Antibody Fv mutants against a probable transcriptional regulator

The target was a probable transcriptional regulator from Pseudomonadota.

Target sequence: MENTTKPLTARAVFARNLRIARRLHDVSQEALALQAGMSRTYVSEIERGERNVSIDNMGALADALGVALRDLVDPEMFGGLLDKANK

Starting Fv, with VH and VL each numbered sequentially: VH: QVQLVQSGAEVKKPGSSVKVSCKASGGSFSRYTIHWVRQAPGQGLEWMGGILPIYGTTDYNQRFKGRVTITADESTSTAYMELSSLRSEDTAVYYCARDLFPSPKLVVFAYWGQGTLVTVSS VL: DIVMTQTPLSLSVTPGQPASISCRSSQSLVLGFWSPYVHWYLQKPGQSPQLLIYFKSNRASGVPDRFSGSGSGTDFTLKISRVEAEDVGVYYCMQALQSPYTFGQGTKLEIK

All structures and binding effects here are model predictions, and experiments might show otherwise.

Mutant 1. Given VH R31I and VL F55I, the model expected diminished binding, and neither change was kept. VH Arg31 had formed salt bridges with target Asp74 and Glu76, while VL Phe55 had rested against target Leu24. The mutant could not be placed reliably on the target. Lost charge pairing was a plausible cause, but the two effects could not be separated.

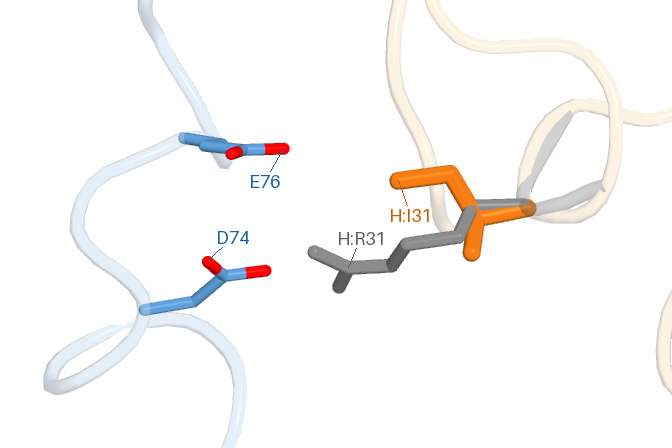
VH R31I overlaid on the baseline pose, with the old side chain gray, the new one orange and target Asp74 and Glu76 blue. In every panel, a dashed line is a polar contact in that particular model; a bond that most other predictions lack is treated as absent in the text.

Mutant 2. The VL Y37S form was predicted to grip the target about as tightly as the baseline and was not adopted. Tyr37 in CDR-L1 had only grazed target His25, and serine made no lasting contact, so the ring apparently contributed little.

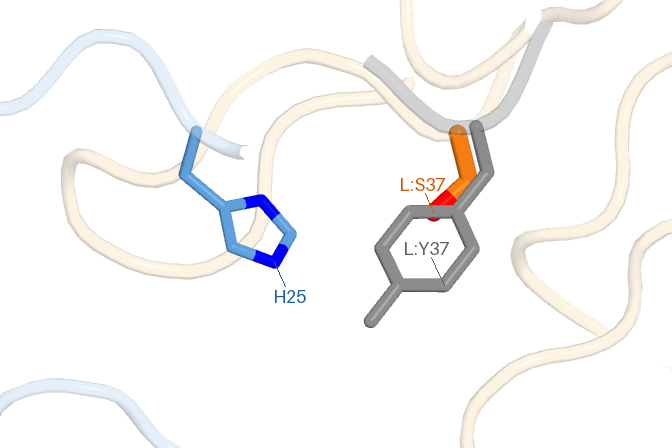
VL Y37S with target His25.

Mutant 3. Together, VH F101L and VL S35N left the modelled complex about as stable, and the baseline stood. VH Leu101 retained contact with target Met77, Phe78 and Leu81 but not Leu24. VL Asn35 added hydrogen bonds to target Asp26 and the Leu24 backbone, while VH Ser103 lost its bond to target Asp71. Gains and losses may have cancelled.

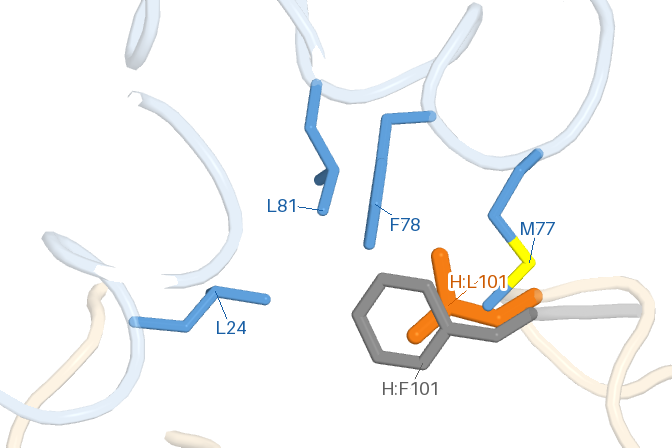
VH F101L with target Leu24, Met77, Phe78 and Leu81.

Mutant 4. With VH R31S, expected binding was greatly diminished, and the change was rejected. No dependable bound arrangement emerged. Serine is short and uncharged, so the result suggested that the salt bridges from CDR-H1 to target Asp74 and Glu76 anchored the Fv.

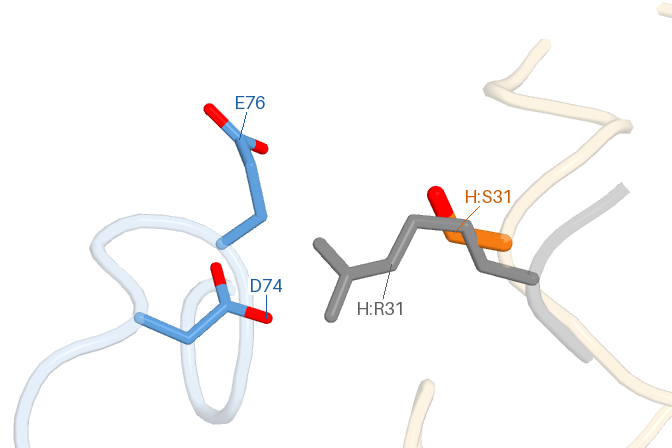
VH R31S with target Asp74 and Glu76.

Mutant 5. The form carrying VH S103N and VH L106W was computed to hold the target about as firmly and was set aside. VH Asn103 preserved the hydrogen bond to target Asp71. Where VH Leu106 had merely brushed target Met77, tryptophan lay against His25, Val67, Met77 and Phe78. This broader contact brought the pair no evident advantage.

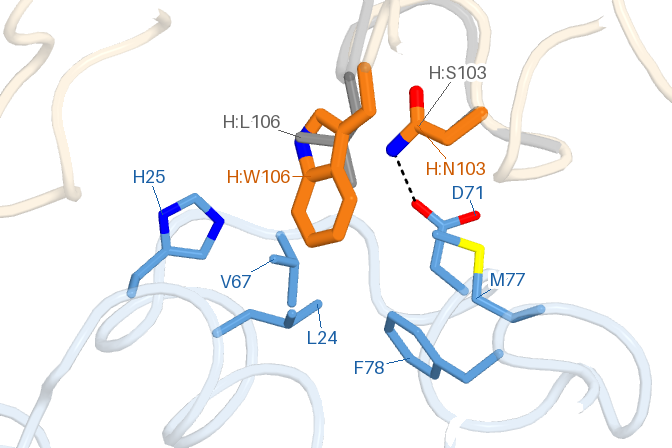
VH S103N and L106W with target Leu24, His25, Val67, Asp71, Met77 and Phe78.

Mutant 6. VH P104S with VL P36N stabilized the predicted complex, and this mutant became the baseline. Neither proline had made steady contact. VH Ser104 now hydrogen-bonded to target Arg70, and VL Asn36 lightly touched target His25. Nearby, VH Lys105 met target Ala68, and VH Leu106 settled against target Met77 and Phe78. Replacing rigid prolines may have let the loops fit better, although neither change was tested alone.

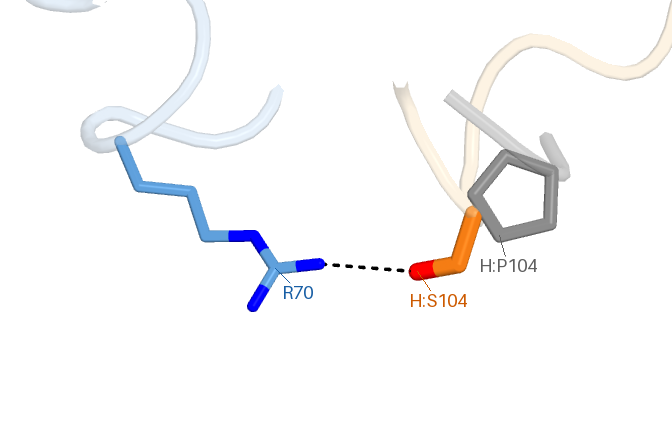
VH P104S with target Arg70.

Mutant 7. Given VL F33I, the model expected essentially unaltered binding, so phenylalanine stayed. VL Phe33 had contacted target Gln35 and Ala64, with a main-chain hydrogen bond to the latter, whereas isoleucine only skimmed Gln35. VL Trp34 also drew away from target Ala31 and Leu32. The contacts did not explain why these losses were tolerated.

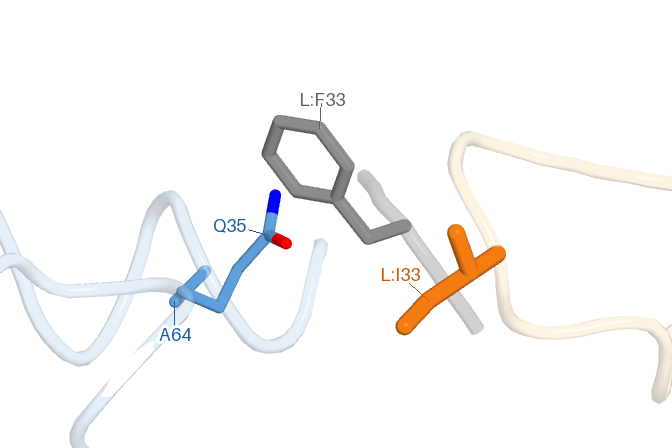
VL F33I with target Gln35 and Ala64.

Mutant 8. The VH R31N form was predicted to grip the target far less tightly and was discarded. The model found no convincing placement for it. Asparagine, like serine, can form hydrogen bonds, so target Asp74 and Glu76 probably required the charge and reach of arginine beyond simple polarity.

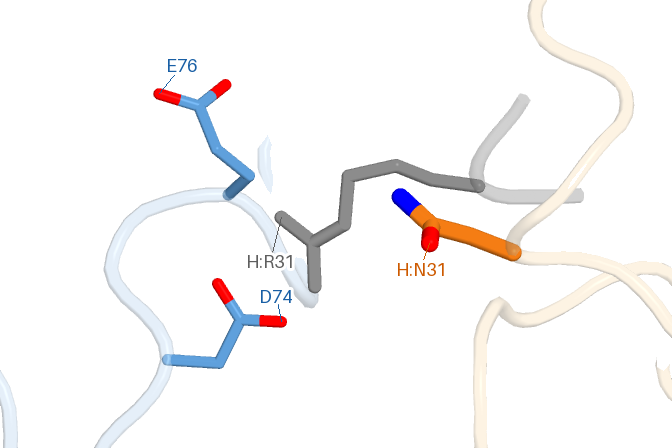
VH R31N with target Asp74 and Glu76.

Mutant 9. VL F33P left the computed stability of the complex largely unchanged and was not retained. Proline stayed against target Gln35 but gave up the contact and hydrogen bond with Ala64. Neighbouring VL Trp34 gained a bond to that residue's backbone, which may have compensated.

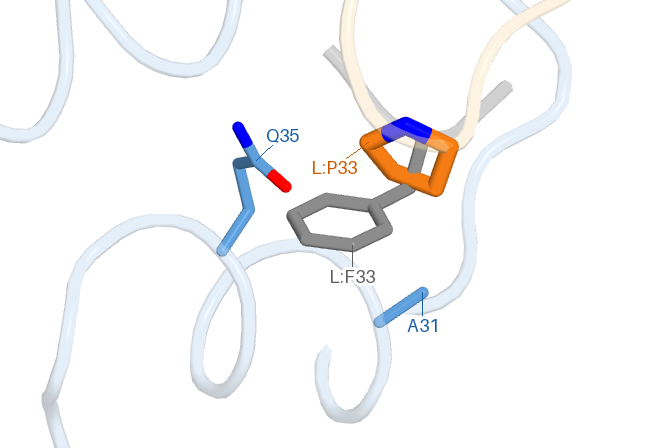
VL F33P with target Ala31 and Gln35, the baseline Fv overlaid on the mutant pose.

Mutant 10. For VL Y37D, expected binding was about the same, and the baseline was kept. Aspartate lost the tyrosine's hydrogen bond to the target Gly66 backbone, and the Fv shifted. VH Ser104 parted from target Arg70, while VL Phe33 gained nonpolar contact with target Val27, Leu32 and Leu65, possibly offsetting the losses.

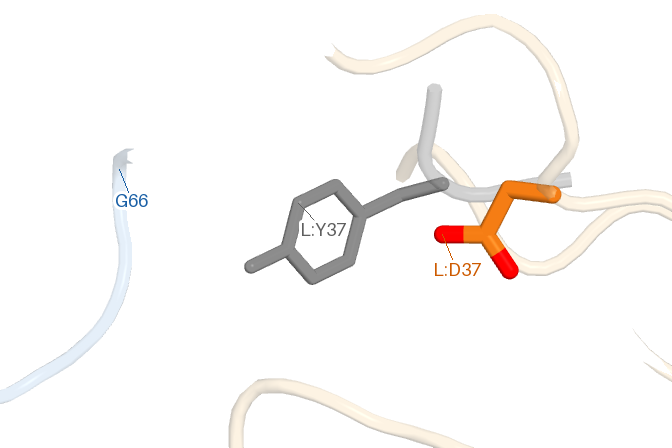
VL Y37D with target Gly66.

Mutant 11. The form with VH P102F and VL W34F was modelled as holding the target less tightly and was dropped. VL Phe34 kept the tryptophan's partners and added target Leu65. VH Phe102 still met target Met77 but also pressed against Asp74. A bulky ring beside this salt-bridge partner may have been unfavorable, though the loss could not be assigned to either change.

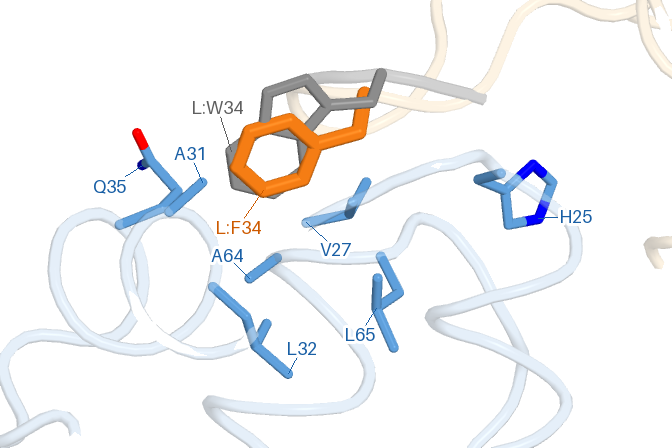
VL W34F with target His25, Val27, Ala31, Leu32, Gln35, Ala64 and Leu65.

Mutant 12. VH L106E strongly destabilized the predicted complex and was rejected. Leucine had sat against target Met77 and Phe78, and with glutamate the binding mode became uncertain. Burying a negative charge on this hydrophobic patch, near target Asp71, was probably costly.

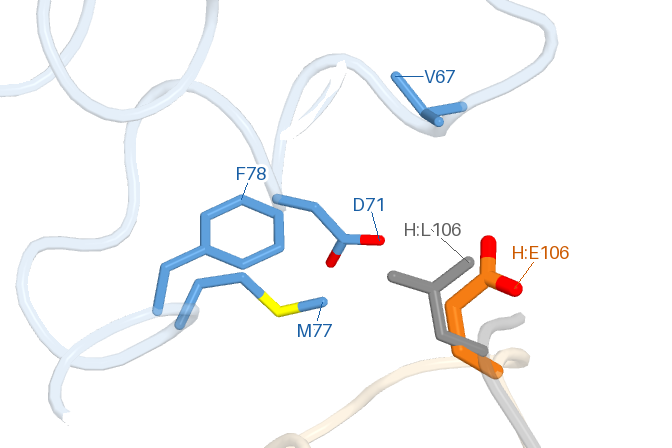
VH L106E with target Val67, Asp71, Met77 and Phe78.

Mutant 13. Given VL W34V, the model expected improved binding, and the change entered the baseline. Tryptophan had spanned target Val27, Ala31, Leu32, Gln35 and Ala64, whereas valine contacted His25. The Fv shifted, bringing VL Phe33 onto target Val27 and VH Lys105 and Leu106 onto target Val67. The smaller side chain may have allowed a closer overall fit, outweighing lost hydrogen bonds to target Gly66 and Lys84.

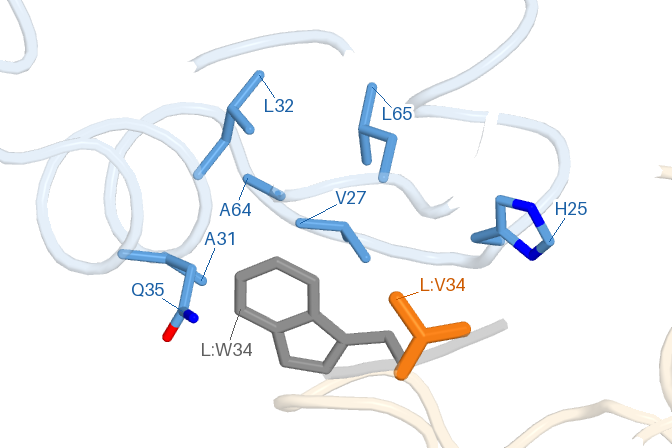
VL W34V with target His25, Val27, Ala31, Leu32, Gln35, Ala64 and Leu65.

Mutant 14. The VL N58D form had a weaker predicted grip and was not kept. Asn58 in CDR-L2 had hydrogen-bonded to the backbone of target Leu24, which aspartate scarcely reached. The likely reason was that an amide can donate a hydrogen bond to a backbone carbonyl, while a carboxylate cannot.

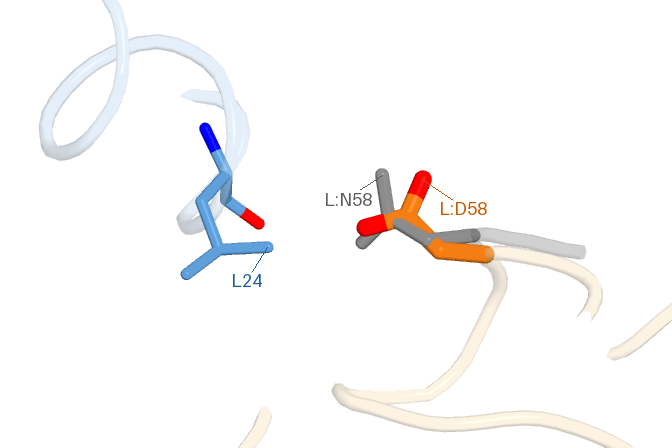
VL N58D with target Leu24.

Mutant 15. VH S103H destabilized the modelled complex, so serine remained. Histidine leaned on target Arg70, giving up the hydrogen bond to Asp71 and the contact with Met77. VH Ser104 also lost its bond to target Arg70, and VH Lys105 left target Val67 and Ala68. The ring was probably too large here and disturbed the adjoining stretch of CDR-H3.

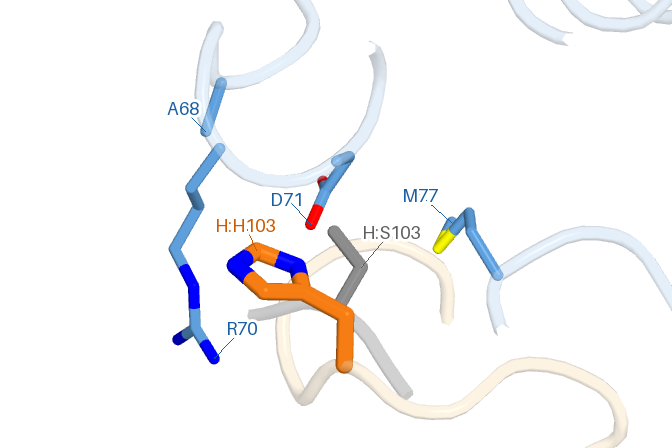
VH S103H with target Ala68, Arg70, Asp71 and Met77.

Mutant 16. With VL F33I on the current baseline, expected binding improved, and the change was kept. Isoleucine retained the phenylalanine's contacts with target Val27, Leu32 and Gln35 but not Ala31 or Ala64, while VL Val34 gained target Leu65. The same change had been neutral in mutant 7, so its benefit appeared to depend on VL W34V and the accompanying shift.

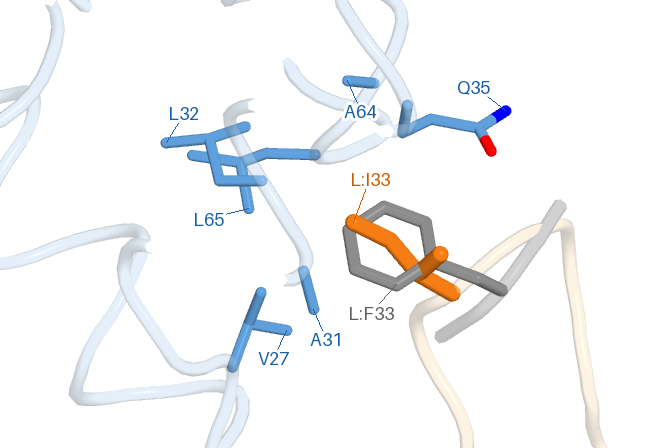
VL F33I with target Val27, Ala31, Leu32, Gln35, Ala64 and Leu65.

Mutant 16 was the best design overall, carrying VH P104S and VL F33I, W34V and P36N. Its predicted binding was far better than that of the starting Fv, and its interface was modelled with confidence.

Final Fv: VH: QVQLVQSGAEVKKPGSSVKVSCKASGGSFSRYTIHWVRQAPGQGLEWMGGILPIYGTTDYNQRFKGRVTITADESTSTAYMELSSLRSEDTAVYYCARDLFPSSKLVVFAYWGQGTLVTVSS VL: DIVMTQTPLSLSVTPGQPASISCRSSQSLVLGIVSNYVHWYLQKPGQSPQLLIYFKSNRASGVPDRFSGSGSGTDFTLKISRVEAEDVGVYYCMQALQSPYTFGQGTKLEIK

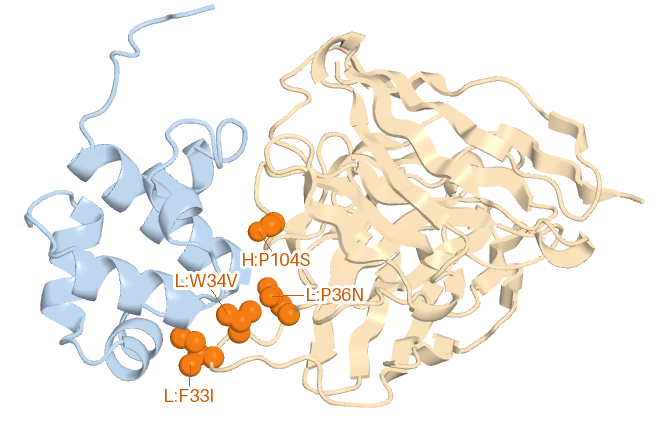
The final complex, with the target pale blue, the Fv pale orange and side chains that differ from the start as orange spheres.

Overall, the predictions favored arginine at VH 31, opposite target Asp74 and Glu76, and hydrophobic side chains at VH 101 and 106, on the patch around target Met77 and Phe78. Small polar residues suited VH 103 and 104, which hydrogen-bonded to target Asp71 and Arg70, although Ser104 was only introduced together with VL Asn36. In VL, the preferred combination was compact, branched Ile33 and Val34 against the surface around target Val27, Leu32 and Leu65. Target Leu24 was held by the rings of VL Tyr54 and Phe55 and by hydrogen bonds from VL Asn36 and Asn58 to its backbone. The predictions disfavored uncharged replacements at VH 31, acidic residues at VH 106 or VL 58, histidine at VH 103, and VH P102F combined with VL W34F.